User: Here are a bacterial DUF2141 domain-containing protein and an 81-residue minibinder. How does the starting design sit?

Target: MKKIILSLSLISSLSYATNIEVNISNIKPITGKLFVTLDTKDTYDKEDKSNSVFSAIKKISKSGHKITIDDVSSDTYAFSVFHDVDNNNKLSTNFLSVPSEGYGFSNNVVGNFGKPTFKEASFIVNGEQETINLNVELVR

Starting binder: NETLEEQRDRKVDEFKDELIAEVPGVREPVEEADRDGGAMLTREQDFERLTRGLSPEERERVRERMEEFFARMERWIAENQ

Reply: Its helices surround Phe95, Leu96 and Phe113 on two target loops, while binder Met40 lies against target Tyr103 and Phe105. All structures and outcomes here come from comparing computed interfaces, not from measurement.

User: Take that design as the reference. What if binder Val30 goes to Trp, Gly37 to Met and Leu41 to Asp?

Reply: Val30 contacts target Phe95, Gly37 grazes target Leu91, and Leu41 meets target Glu47. This candidate comes out far behind in the prediction, with no reliable pose. Crowding, or Asp41 repelling Glu47, could be responsible.

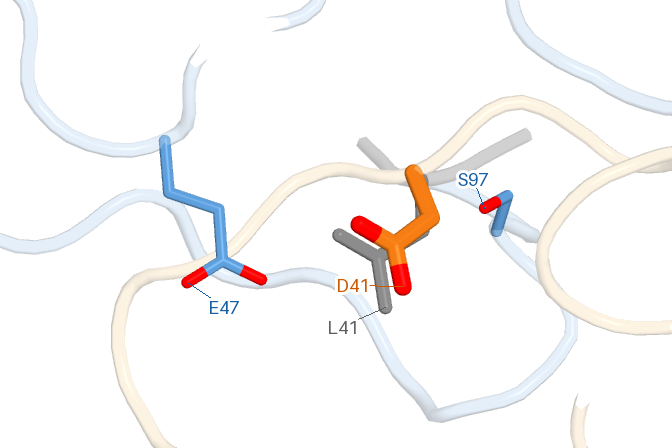
Leu41 to Asp near target Glu47 and Ser97, with old side chains gray, new ones orange and target residues blue. These views use one predicted model apiece and draw its polar contacts as dashes; only those that persist from model to model count as bonds in the text.

User: And Asp34 to Trp with Ile77 to Ala?

Reply: Asp34 hydrogen-bonds to target Phe95's backbone, and Ile77 contacts target Asn112. The pair is predicted to be damaging, and placement is uncertain. Tryptophan cannot accept that bond, and alanine has less reach.

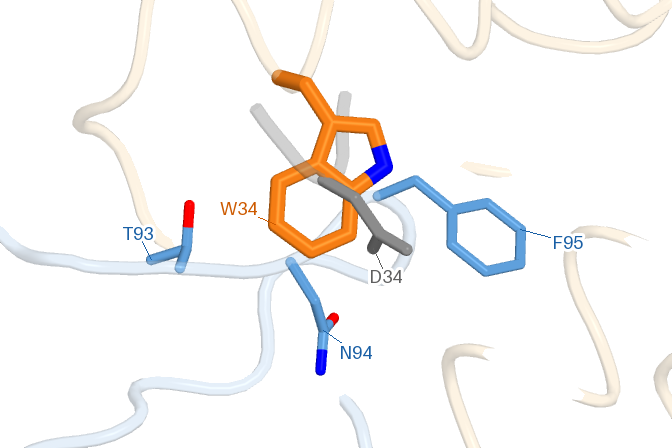
Asp34 to Trp near target Thr93, Asn94 and Phe95.

User: What about Arg8 to Met, Ala39 to Thr and Asp46 to Arg?

Reply: Arg8 rests on target Val98 and Phe113; Ala39's backbone and Asp46 hydrogen-bond to target Thr93 and Ser97, respectively. The candidate falls behind in the prediction. Without a dependable pose, the cause is unclear.

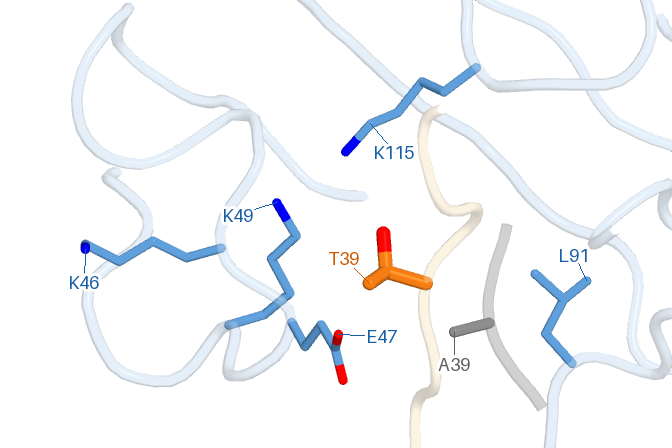
Ala39 to Thr near target Lys46, Glu47 and Leu91.

User: Arg8 to Asn, Phe15 to Ser and Phe70 to Tyr?

Reply: Phe15 covers target Phe95 and Leu96, Phe70 covers target Leu96 and Phe113, and Arg8 also meets Phe113. These substitutions are predicted to be very damaging, leaving no trustworthy pose. Serine plausibly removes needed hydrophobic surface.

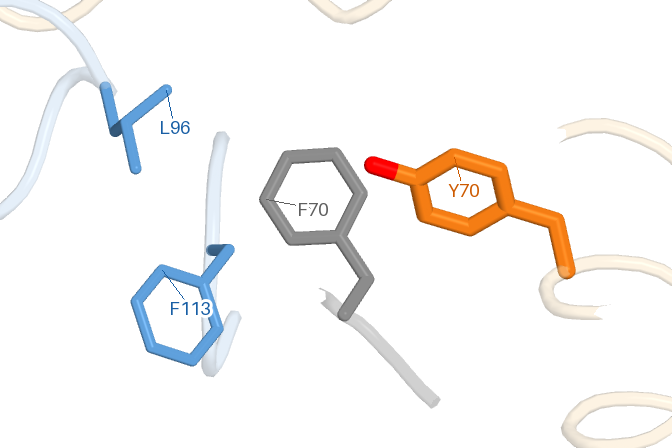
Phe70 to Tyr, overlaid on the earlier pose, near target Leu96 and Phe113.

User: How about Leu19 to Ile, Asp46 to Asn and Arg52 to Ala?

Reply: Leu19 skims target Phe95, Asp46 engages target Leu96 and Ser97, and Arg52 has no stable contact. This candidate comes out ahead in the prediction and becomes the reference. In a shifted pose, Ile19 packs against Phe95 and Asn46 hydrogen-bonds to its backbone. The amide may help because, unlike aspartate, it can donate a hydrogen bond.

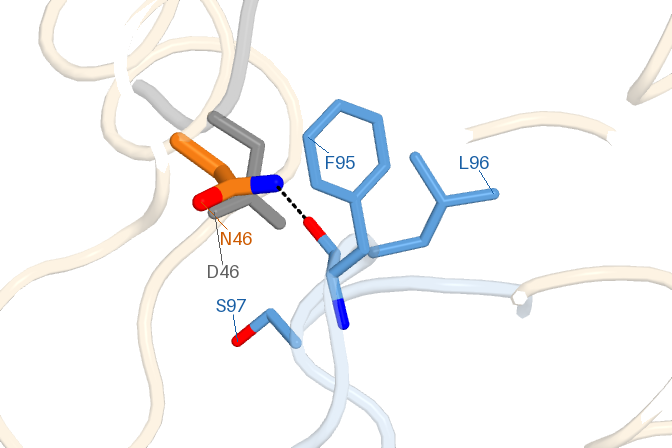
Asp46 to Asn near target Phe95, Leu96 and Ser97.

User: Suppose Met40 goes to Trp, Asn46 to Asp and Ala52 to Arg?

Reply: Met40 nestles among target Leu91, Pro99, Tyr103 and Phe105, Asn46 bonds to target Phe95, and Ala52 lacks steady contacts. The prediction puts this behind. Trp40 keeps most neighbors, but the pose moves and both Asp46 and Ile19 lose Phe95, so the tryptophan need not be at fault.

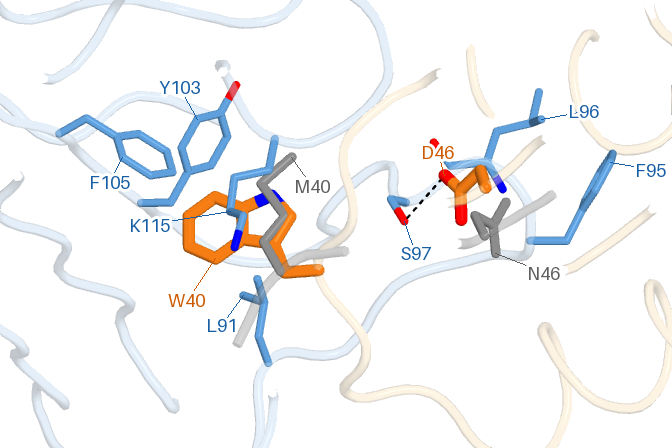
Met40 to Trp and Asn46 to Asp near target Phe95, Ser97, Tyr103 and Phe105.

User: Glu5 to Lys, Gly37 to Thr and Leu50 to Asp?

Reply: Glu5 and Gly37 only brush target Arg140 and Phe35, while Leu50 leans on target Phe95. The predicted damage is large, and no convincing pose emerges. Burying aspartate against an aromatic ring is probably costly.

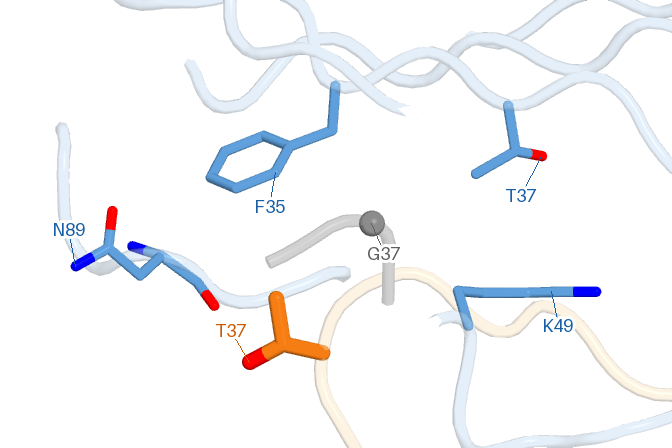
Gly37 to Thr, overlaid on the earlier pose, near target Phe35, Thr37 and Lys49.

User: What does Phe70 to Tyr do alongside Glu74 to Asp?

Reply: Phe70 contacts target Leu96 and Phe113, and Glu74 hydrogen-bonds to target Asn112. The pair is predicted to be advantageous and becomes the reference. Tyr70 keeps Phe113, while Asp74 hardly reaches Asn112. The pose shifts, bringing binder Val12 onto target Phe95 and Phe113, which may explain the gain. Tyrosine alone therefore seems an unlikely cause of the earlier setback.

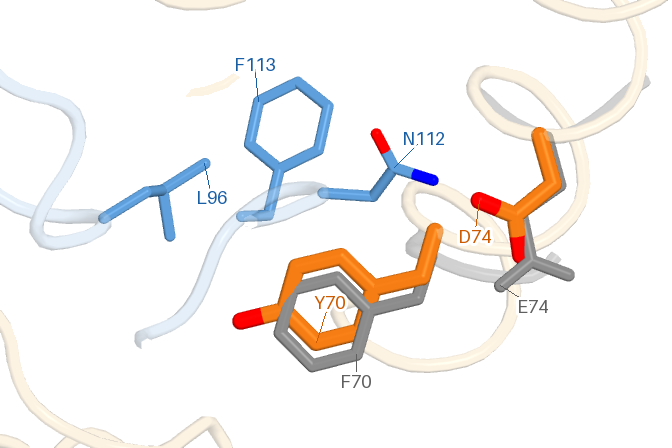
Phe70 to Tyr and Glu74 to Asp near target Leu96, Asn112 and Phe113.

User: And Val30 to Tyr with Arg43 to Asn?

Reply: Val30 touches target Phe95, and Arg43 bonds to target Asn112's backbone. This lands far behind in the prediction. Tyr30 retains Phe95 and Asn43 bonds to target Gly114 instead, but binder Phe15 and Ala33 lose packing, perhaps displaced by the larger ring.

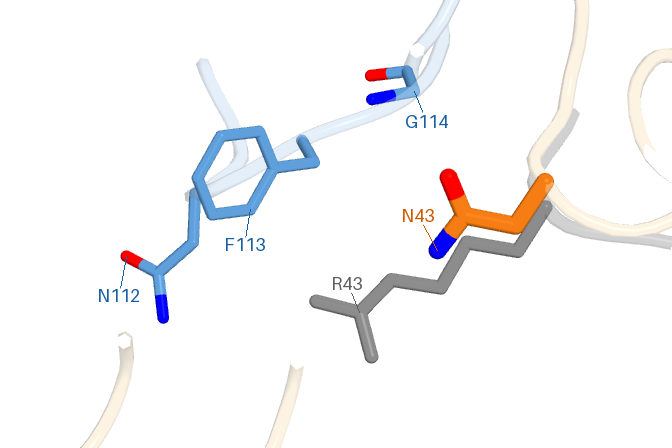
Arg43 to Asn near target Asn112, Phe113 and Gly114.

User: Lys16 to Glu, Ala39 to Glu and Asp74 to Ile?

Reply: Lys16 lies on target Phe95, Ala39 meets target Glu47 and Ser97, and Asp74 grazes target Asn112. The candidate comes out ahead in the prediction and is the new reference. Glu16 keeps Phe95, and Ile74 packs against target Asn112 and Phe113. That added nonpolar contact may outweigh placing Glu39 beside the like-charged Glu47, though no substitution is isolated.

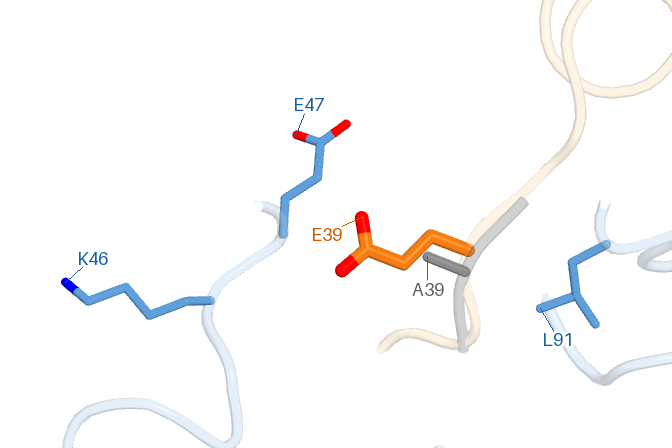
Ala39 to Glu near target Lys46, Glu47 and Leu91.

User: What about Glu16 to Trp, Leu50 to Val and Ile74 to His?

Reply: Glu16 and Leu50 flank target Phe95; Ile74 covers target Asn112 and Phe113. The set is predicted to be severely damaging, with no settled pose. Reshaping the packing around both rings may be too disruptive.

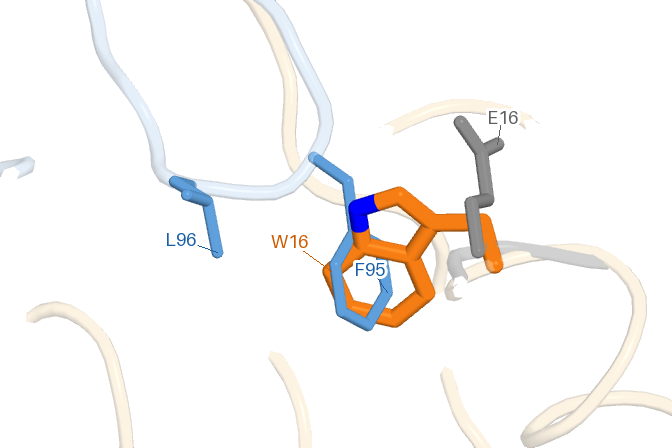
Glu16 to Trp, overlaid on the earlier pose, near target Phe95 and Leu96.

User: Glu16 to Arg, Ile19 to Leu and Glu39 to Ser?

Reply: The first two contact target Phe95, and Glu39 adjoins target Glu47. Here the candidate comes out behind in the prediction. Arg16 holds Phe95, but Leu19 and Ser39 make only glancing contacts. Lost packing may cost more than relieving repulsion gains.

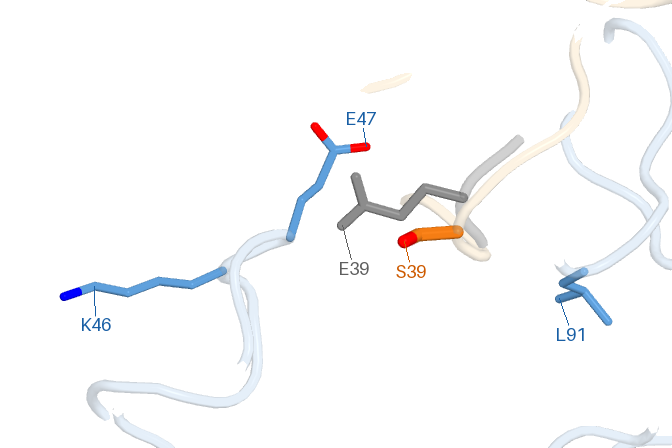
Glu39 to Ser near target Lys46, Glu47 and Leu91.

User: How do Asp36 to Asn, Asn46 to Ser and Phe69 to Leu fare?

Reply: Asp36 and Phe69 skim target Lys90 and Leu96, while Asn46 bonds to target Phe95 and packs against Leu96 and Ser97. The prediction places this far behind. Asn36 changes little and Leu69 gains Leu96, but Ser46 loses the bond and most packing, probably being too short.

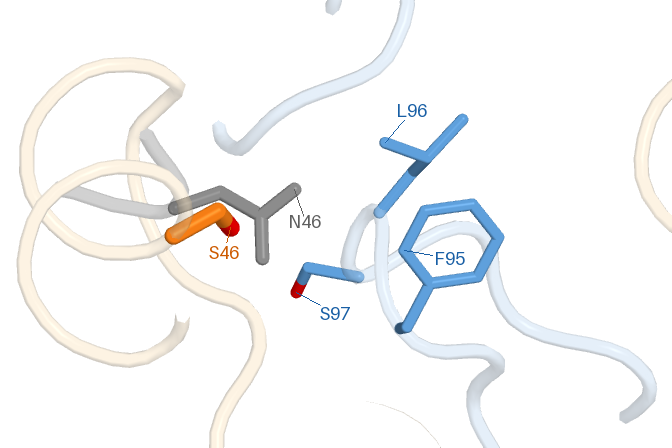
Asn46 to Ser near target Phe95, Leu96 and Ser97.

User: Glu16 to Asp with Glu39 to Phe?

Reply: They touch target Phe95 and Glu47, respectively. The pair is predicted to be highly damaging, and the pose is unresolved. Aspartate brings its charge closer to the helix backbone and phenylalanine adds bulk, but neither explanation is established.

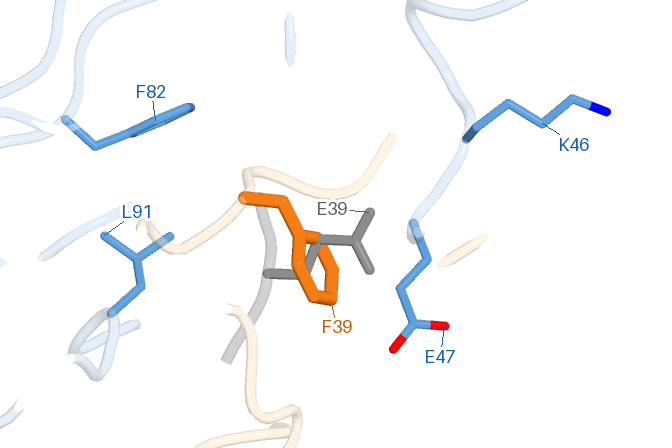
Glu39 to Phe, overlaid on the earlier pose, near target Glu47, Phe82 and Leu91.

User: And Arg8 to Met, Asp36 to Glu and Asn46 to His?

Reply: Arg8 contacts target Phe113 and bonds to target Arg140's backbone, Asp36 brushes target Lys90, and Asn46 bonds to target Phe95. This comes out far behind in the prediction. Met8 loses its hydrogen bond, yet Glu36 and His46 preserve their contacts, so the contacts hardly explain so large a drop.

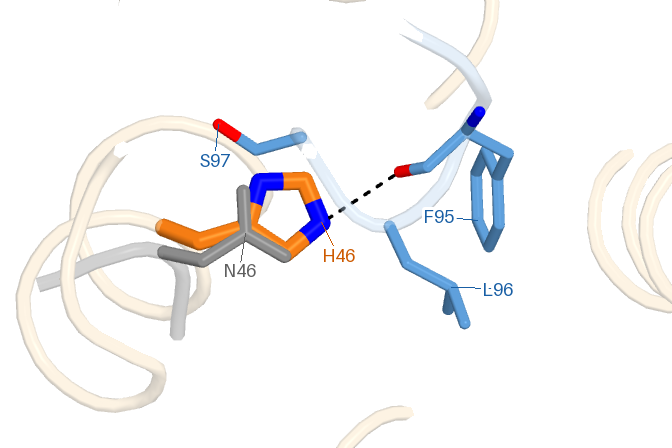
Asn46 to His near target Phe95, Leu96 and Ser97.

User: Glu16 to Asp, Leu41 to Tyr and Arg43 to Phe?

Reply: Glu16 meets target Phe95, Leu41's backbone bonds to target Ser97 and Lys115, and Arg43 rests on target Asn112. Heavy damage is predicted. Asp16 keeps Phe95 and Tyr41 bonds to target Glu47, but the pose shifts and the Lys115 bond and Asn112 packing disappear. The new rings may dislodge the binder's loop.

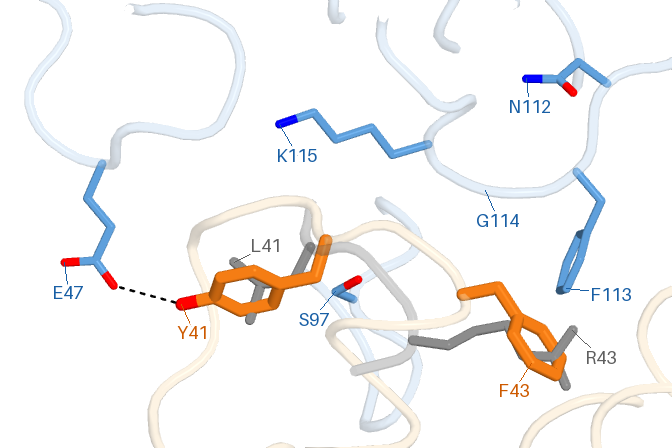
Leu41 to Tyr and Arg43 to Phe near target Glu47, Ser97, Asn112 and Lys115.

User: What about Glu5 to His, Arg35 to His and Glu39 to Arg?

Reply: Glu5 grazes target Arg140, Arg35's backbone bonds to target Lys90, and Glu39 contacts target Glu47. The candidate ends up behind in the prediction. His5 bonds to Arg140, and Arg39 gains hydrogen bonds and a salt bridge with target Asp39. However, backbone bonds to target Lys90 and Leu91 vanish, and these may matter more.

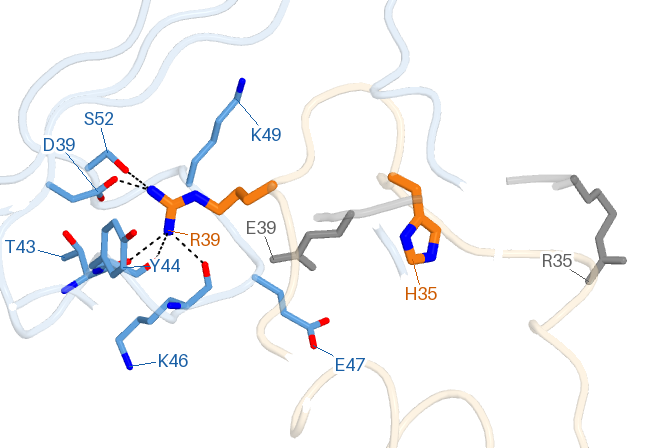
Glu39 to Arg and Arg35 to His, with the old binder overlaid on the new pose, near target Asp39, Tyr44 and Glu47.

User: Which design is best overall, and what does this target want?

Reply: The standing reference, which comes out far ahead of the start in the prediction, with a confident interface. It carries Glu16, Ile19, Glu39, Asn46, Ala52, Tyr70 and Ile74.

Final binder: NETLEEQRDRKVDEFEDEIIAEVPGVREPVEEADRDGGEMLTREQNFERLTAGLSPEERERVRERMEEFYARMIRWIAENQ

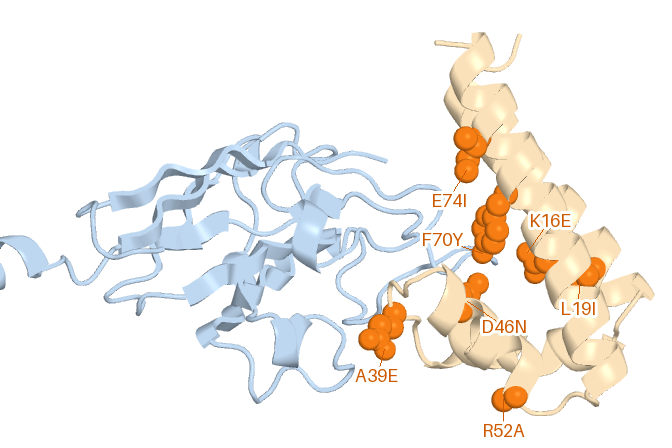
The final complex, with the target pale blue, the binder pale orange and changed side chains as orange spheres.

Substitutions always came in groups, so individual preferences are inferences. The predictions favor enclosing target Phe95 with binder Phe15, Ile19, Val30, Leu50 and the stem of Glu16, and covering target Phe113 with Arg8, aromatic Tyr70 and nonpolar Met73, Ile74 and Ile77. They favor an amide at binder position 46 for Phe95's backbone, flexible Met40 against target Tyr103 and Phe105, and backbone bonds from binder Arg35, Gly38 and Leu41. They lean against bulky rings at binder position 30 or in the loop, shrinking or charging the hydrophobic residues around Phe95, and trading backbone bonds for new side-chain contacts.